Substitutions in a minibinder against a DUF1659 domain-containing protein

The target was a DUF1659 domain-containing protein from Caldisericota.

Target sequence: MTVLQNPGRLNMVFTLSDSSIRRERIGNVIPTALDQDLYDITVAIANLLNDVLFDIRLATSKTYAA

Starting binder sequence: MSAAERLRERRRRAYLTIVRIARKAKENFPGATLFSEPLFDLFFDPSGRVTATFRRSGERLVLDDSEAAFDEFLSILERNQ

Co-folded model of the target and the binder:
């Protein structure tokens, strides 16, 4: 039996100045990446784009094969 | 301090945070890619380098902690918004 750890995906939700919602993502995230680094980069992206961070989520998955 | 100056300073701090995190990527983010559609992609290289590629123009920039790199990044960002 083989276990394949799929790359993580960080999903980000921002609130724009007109109250609309923008969704962004980071692919190829190592699932063991430090939570603080994920948070800090998301806040940095929000500040770079002049948006407000609303939510972040890390999605990970594994594939089990024979 | 003007609103424009506050925005630039906030962006400078954010830019430097990204560069700092890229230097840690040797251990945590080998080959990770940020997708910031429609603006740019950031590629976090295992060597600690981060590269921005702007989607509309194809312009590519290696990000470092110099003021010149930050100024160039901002200039490209503003052209591509």
């Amino acid at each position: 039996m083989t276990v394949l750890q799929n790359p993580g995906r960080l999903n980000m939700v921002f609130t724009l100045s007109d109250s609309s919602i923008r969704r962004e993502r980071i692919g190829n995230v190592i699932p063991t990446a430090l939570d603080q680094d994920l948070y800090d980069i998301t806040v940095a992206i929000a500040n770079l784009l002049n948006d407000v961070l609303f939510d972040i989520r890390l999605a990970t998955s594994k594939t089990y094969a024979a | 301090m003007s609103a424009a100056e506050r925005l630039r300073e906030r962006r400078r701090r954010a830019y430097l945070t990204i560069v700092r995190i890229a230097r840690k990527a040797k251990e945590n983010f080998p080959g990770a890619t940020l997708f910031s559609e429609p603006l740019f992609d950031l590629f976090f290289d295992p060597s600690g380098r981060v590269t921005a590629t702007f989607r509309r123009s194809g312009e590519r920039l290696v990000l470092d902690d110099s003021e010149a790199a930050f100024d160039e990044f901002l200039s490209i960002l503003e052209r591509n918004q």

All structures and binding changes described here were computational predictions rather than laboratory measurements.

The first variant, I21F in the binder's first helix, was predicted to be neutral. The isoleucine had rested against target D40 and I41, whereas the phenylalanine touched only I41. The larger ring apparently fitted without offering any advantage, and the starting design remained the best so far.

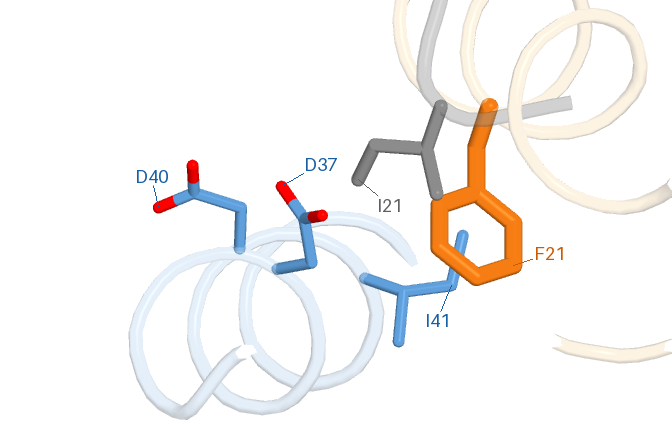
Binder substitution I21F near target D37, D40 and I41, with the old side chain in gray, the new one in orange and target residues in blue. Here and below, any dashes link polar atoms that lie close in one sampled model; the description keeps to bonds found in a majority of the models.

A14Y/I18F/T33Q was predicted to weaken binding greatly. Binder A14 and I18, a turn apart on the first helix, had both met target A44 and L48, while T33 in the first strand made a backbone hydrogen bond with target G27. The variant could not be placed reliably on the target. Aromatic rings may have crowded the two helices apart, although no single substitution could be blamed.

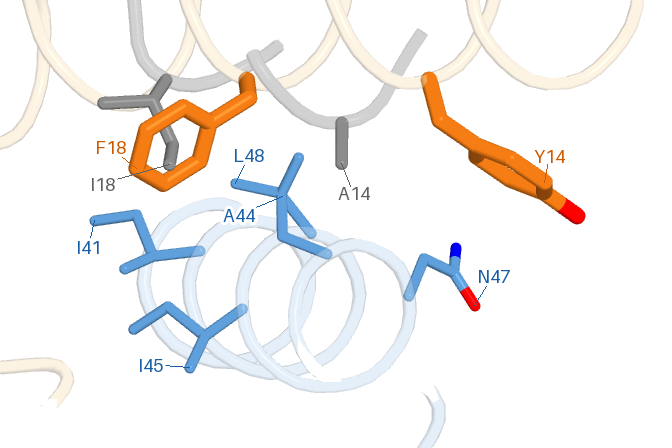
Binder substitutions I18F and A14Y with target I41, A44, I45, N47 and L48.

L77F, in the binder's second helix, left predicted binding unchanged. The leucine had only grazed target L48, and the phenylalanine settled against both L48 and L49. The added hydrophobic contact brought no evident gain, and the substitution was not kept.

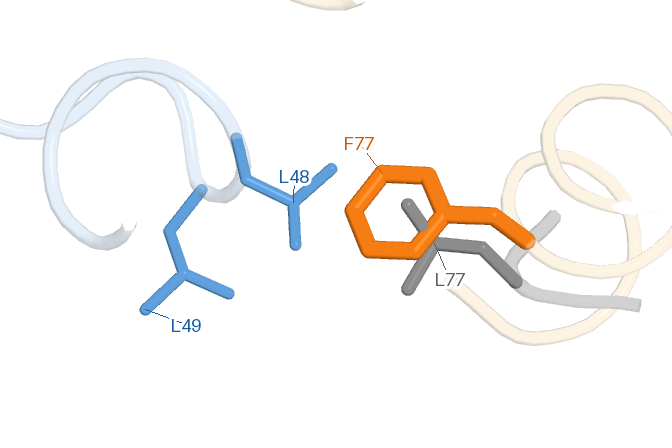
Binder substitution L77F beside target L48 and L49.

L7S, early in the first helix, was predicted to be neutral. Serine gave up the leucine's contact with target N50. Farther along the binder, F29 exchanged target L38 for I30, and P30 lost its contact with target I30. A hydrophobic side chain against the polar N50 thus seemed dispensable, but the starting design was retained.

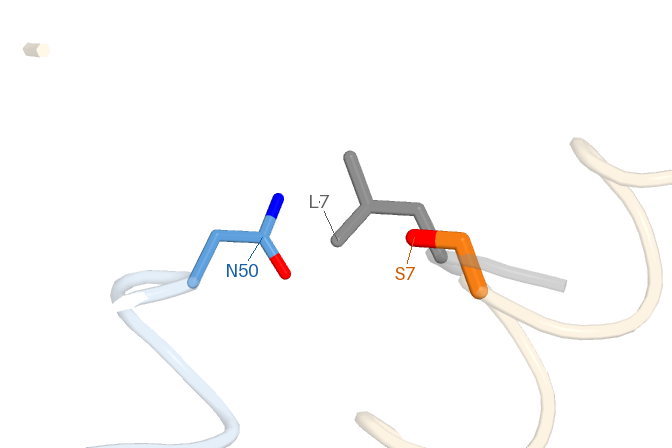
Binder substitution L7S beside target N50.

The F73E variant was predicted to bind more weakly. Binder F73, in the second helix, had leaned on target L48, and with glutamate there the binding arrangement became uncertain. A charged group is costly to bury against a leucine, which could explain the loss.

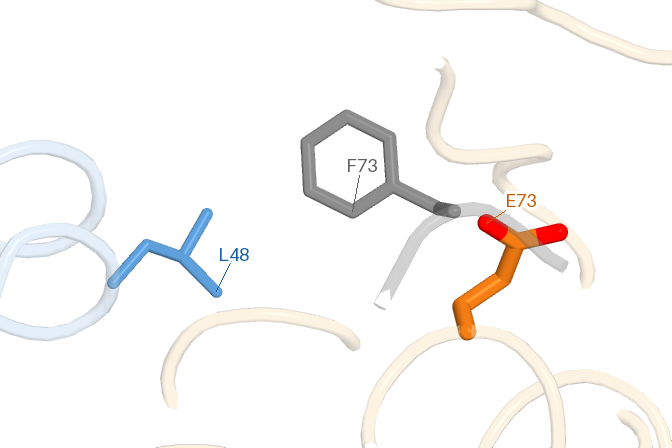
Binder substitution F73E next to target L48.

Predicted binding was about the same with I21L. Leucine preserved the contacts with target D40 and I41 and also reached D37. Taken with the phenylalanine result, this suggested that binder position 21 accepted hydrophobic side chains of several shapes. The isoleucine stayed.

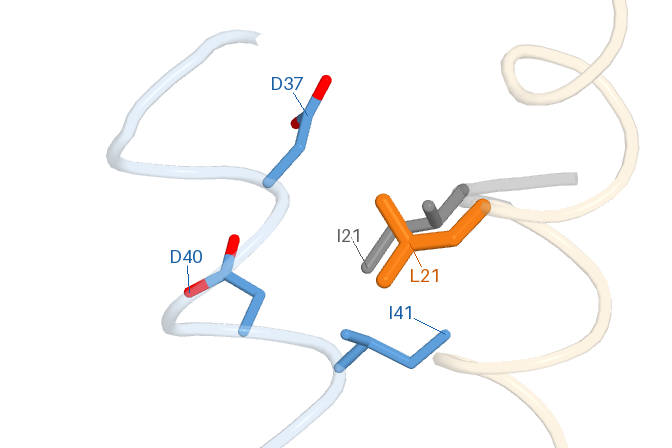
Binder substitution I21L with target D37, D40 and I41.

K24L/A32F/E37H was predicted to be deleterious. Binder K24, in the first helix, had formed a salt bridge with target D37. In the binder's loops, A32 had brushed target G27 and N28, and E37 had made hydrogen bonds involving backbone with target R22 and E24. No dependable complex was obtained for the variant. Leucine cannot form the salt bridge, a plausible cost, but its effect could not be separated from the others.

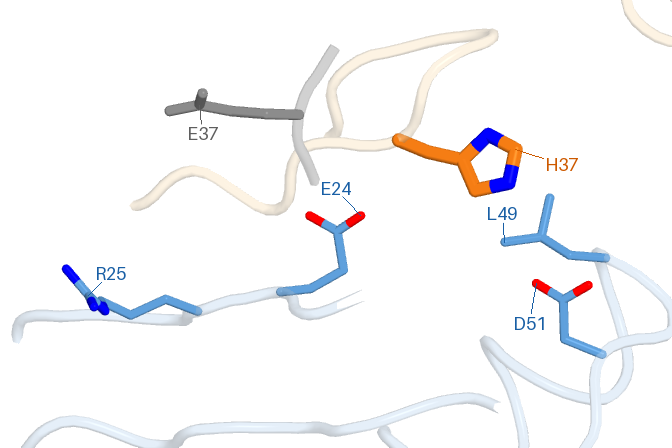
Binder substitution E37H with target E24, R25, L49 and D51.

L77R was predicted to weaken binding. The original leucine had lain just within reach of target L48, and the arginine variant had no trustworthy placement. Since phenylalanine had been tolerated here, the likely problem was a charge close to the nonpolar target L48 and L49, or disturbed packing within the binder.

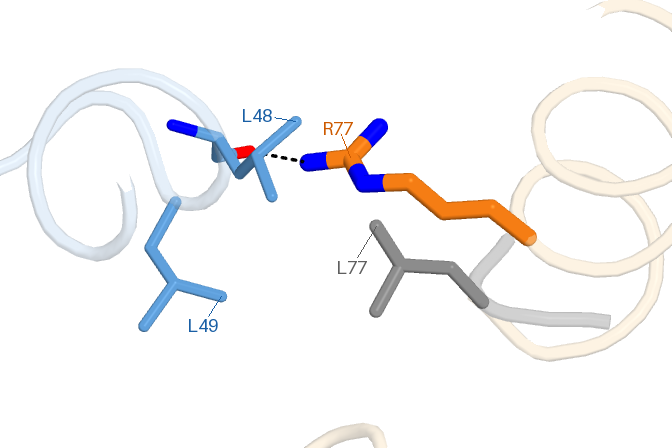
Binder substitution L77R beside target L48 and L49.

With A14L, the binder was predicted to bind far worse. The alanine's methyl group had fitted against target A44 and L48, and the leucine variant gave no reliable binding arrangement. Leucine is chemically well matched to that nonpolar surface, so its size was the probable cause: closely packed helices leave little room for a longer side chain.

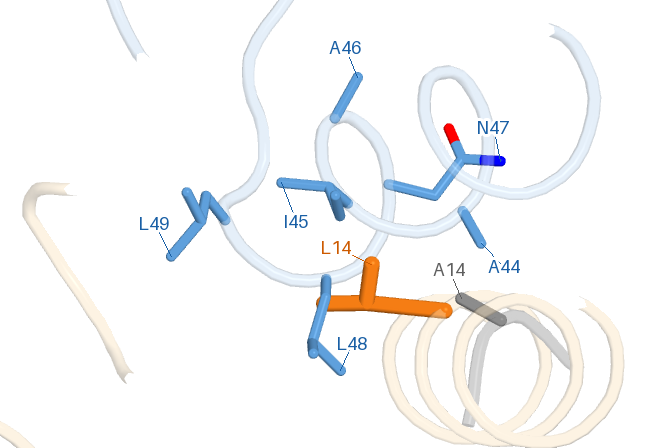
Binder substitution A14L, laid onto the earlier design's pose, with target residues A44 through L49.

F73L was predicted to be neutral. Leucine maintained the contact with target L48, while binder I18 gained target I45 and binder F44 lost target I41. Set beside F73E, this implied that position 73 needed hydrophobic character more than an aromatic ring. The substitution was not carried forward.

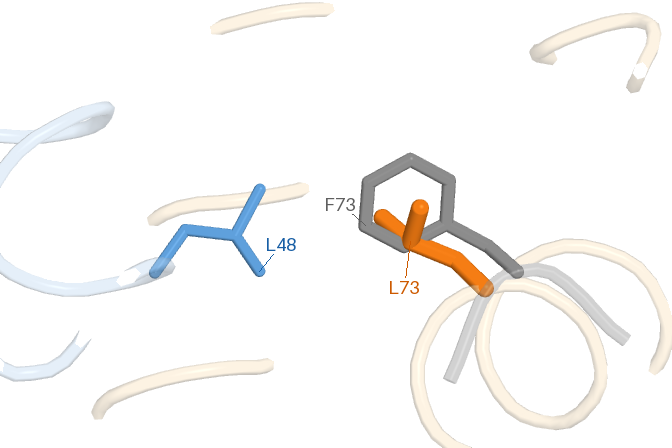
Binder substitution F73L next to target L48.

I18F/T33Y/F44I reduced predicted binding. Binder I18 had contacted target A44 and L48, T33 had paired with the backbone of target G27, and F44, in the second strand, had touched target I41. The new complex was too uncertain to interpret. I18F had now appeared in two unfavorable combinations, but never alone, so its role remained open.

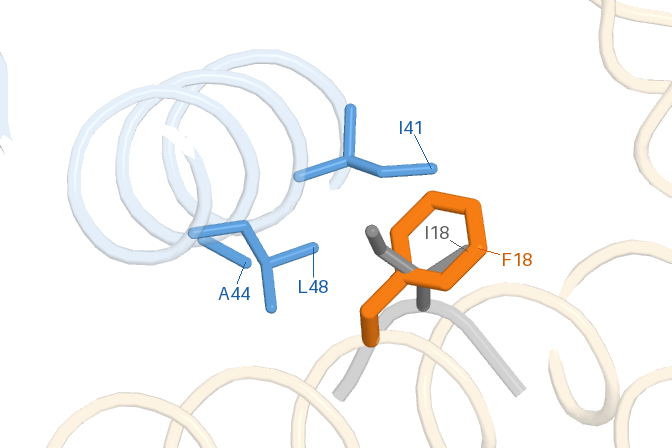
Binder substitution I18F with target I41, A44 and L48.

N28I/A32P/P38E was predicted to strengthen binding greatly and became the best design so far. Binder N28, at the end of the first helix, had only skimmed target I30, A33, L34 and D37. The isoleucine sat against target A33, and its backbone formed a hydrogen bond with that of target I30. Neither new loop residue, P32 or E38, held a consistent contact with the target.

Elsewhere, binder I18 gained target I45, binder P30 gained target N28, and binder F35 took over from L34 against target I26. Binder F29 lost target L38, and binder E37 lost its hydrogen bond to target E24. The isoleucine may have helped seat the helix end on the target loop, but adding one proline and removing another could also have reshaped the binder's loops, so the gain belonged to the three substitutions together.

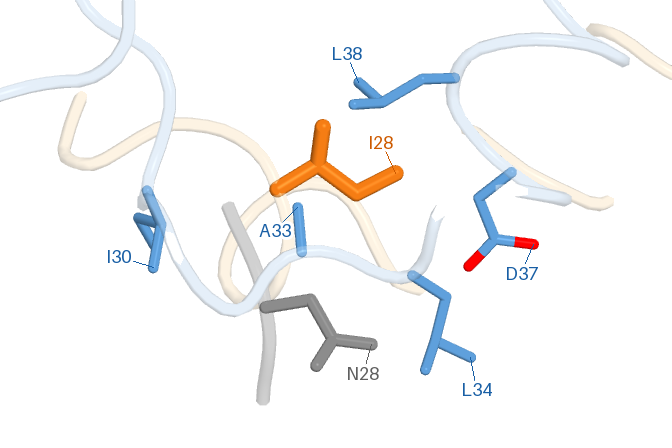
Binder substitution N28I with target I30, A33, L34, D37 and L38.

I28E, made on this new design, was predicted to be strongly deleterious. The backbone bond to target I30 and the contact with A33 disappeared, leaving the glutamate only a glancing contact with target T32. The binder shifted: its I18 left target I45 and L48 and its I21 left target D40, although its F29 gained target I30. Position 28 seemed to influence how the whole helix sat, with a charge poorly suited to this largely nonpolar spot.

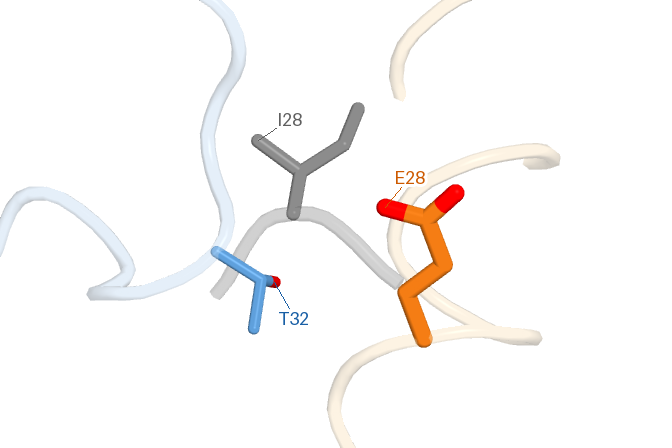
Binder substitution I28E near target T32, with the old binder laid onto the new pose.

The A14E variant was predicted to bind much more weakly than the best design so far. Glutamate still touched target A44 and L48 and added packing and a hydrogen bond with N47. However, binder R10 lost its contact with target N47, and binder R11 lost its hydrogen bond to the backbone of target L48. Binder E37 also came near the like-charged target D51. The larger, charged side chain appeared to gain its contacts at the expense of its neighbors.

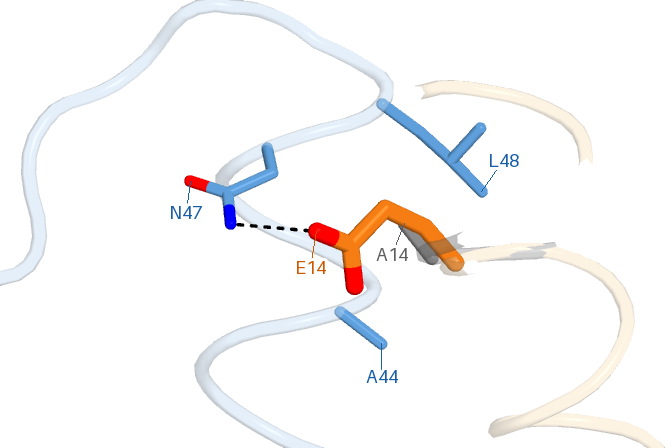
Binder substitution A14E with target A44, N47 and L48.

I18W/R20N/P30K was predicted to bind worse. Tryptophan kept target A44 and L48 but lost I45, and asparagine removed the salt bridge between binder R20 and target D40. In the binder loop, K30 replaced the proline's packing against target N28 and I30 with a backbone hydrogen bond to N28, which also gained hydrogen bonds from binder P32 and T33. Meanwhile, binder R11 lost its bond to target L48, and binder I21 and I28 lost target D40 and A33, respectively. Losses along the helix may have outweighed the new loop bonds, though the individual effects were unresolved.

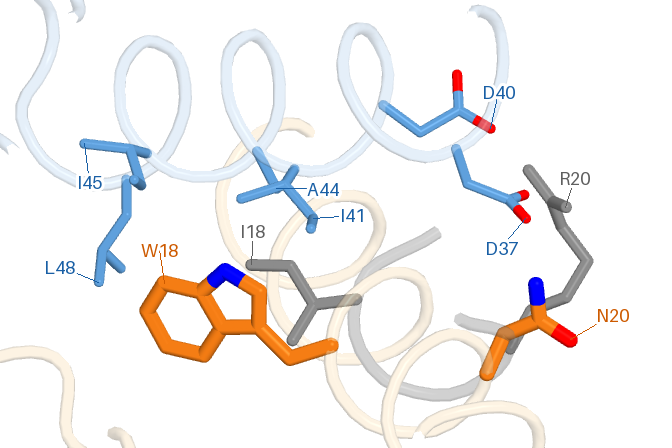
Binder substitutions I18W and R20N with target D37, D40, I41, A44, I45 and L48.

Predicted binding was reduced by I18T. The isoleucine had spanned target A44, I45 and L48, whereas threonine reached only I41. Binder F44 picked up target I45, but binder R10 and I21 lost target N47 and D37, respectively. The smaller, more polar side chain probably covered the hydrophobic face of the target helix less well.

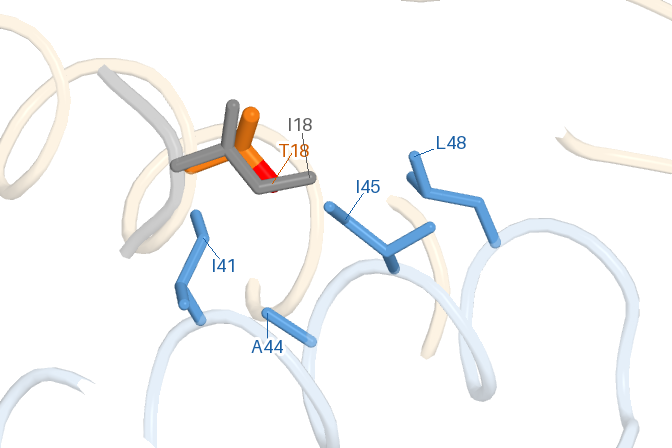
Binder substitution I18T with target I41, A44, I45 and L48.

A14V was predicted to weaken binding sharply. Alanine had nestled against target A44 and L48, and with valine the binder found no convincing position. Valine is only modestly larger, though it branches close to the backbone and is less suited to helices. Every replacement tried here was bigger than alanine and was part of a much poorer variant, making lack of space the simplest shared explanation.

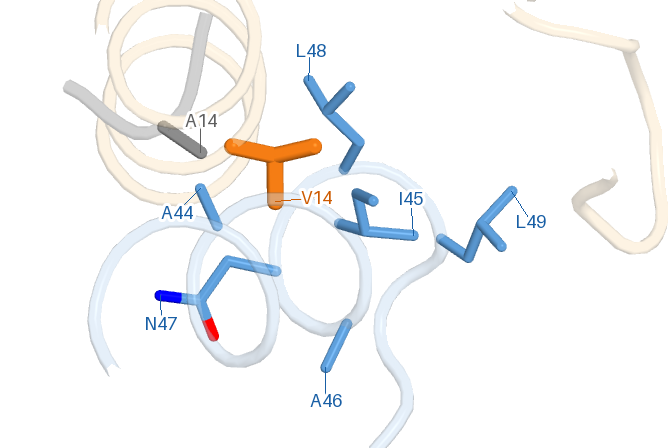
Binder substitution A14V, laid onto the earlier design's pose, with target residues A44 through L49.

The P30E variant was predicted to bind much more tightly and was kept. Proline had rested against target N28 and I30. Glutamate retained I30, reached target P7 and formed a backbone hydrogen bond with N28. Binder G31, P32 and T33 also gained hydrogen bonds to target N28, while binder I18, I21 and I28 lost target I45, D40 and A33, respectively.

Proline lacks an amide hydrogen and restricts the backbone, so its removal may have freed the loop to pair with the target. Lysine at this position had been accompanied by similar bonds, suggesting that they did not require a negative charge. Any benefit in that variant may have been masked by I18W and R20N.

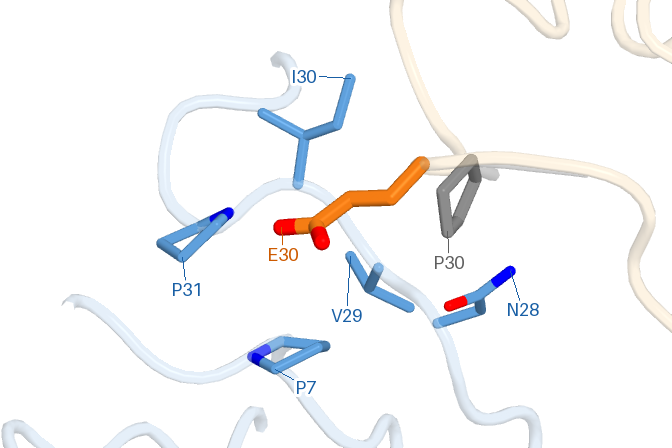
Binder substitution P30E with target P7, N28, V29, I30 and P31.

The best design overall carried N28I/P30E/A32P/P38E and was predicted to bind far better than the starting design.

Final binder sequence: MSAAERLRERRRRAYLTIVRIARKAKEIFEGPTLFSEELFDLFFDPSGRVTATFRRSGERLVLDDSEAAFDEFLSILERNQ

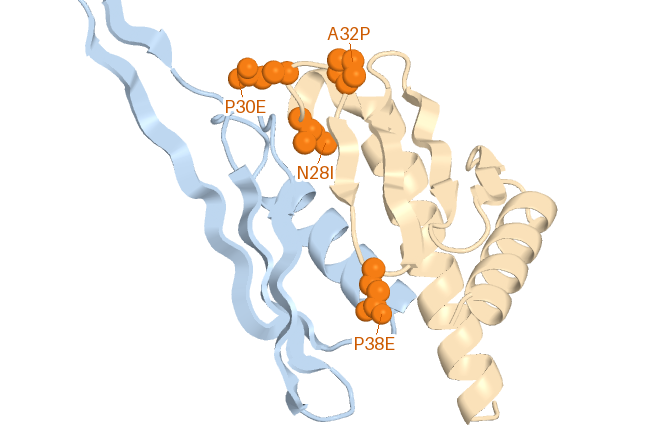
The whole final complex, with the target in pale blue, the binder in pale orange and side chains that differ from the start as orange spheres.

The predictions favored a binder helix lying closely along the hydrophobic face formed by target I41, A44 and L48. This called for a small alanine at binder position 14, isoleucine at 18 and a hydrophobic residue of less strict shape at 21. Polar contacts bordered this patch: binder R10 and R11 hydrogen-bonded to target N50 and the L48 backbone, and binder R20 and K24 formed salt bridges with target D40 and D37. Binder F29, F35, F40, F44 and F73 covered further nonpolar surface, with leucine an acceptable alternative at 73.

Both large predicted gains came with new backbone hydrogen bonds to the target loop around N28 and I30. There the predictions favored isoleucine at binder position 28 and glutamate in place of proline at 30, with P32 and E38 present but never tested separately. They disfavored side chains larger than alanine at binder position 14, a small polar residue at 18, glutamate at 28 or 73, and arginine at 77. Aromatic residues at 18 and removal of either salt bridge also warranted caution, although these appeared only in combination with other substitutions.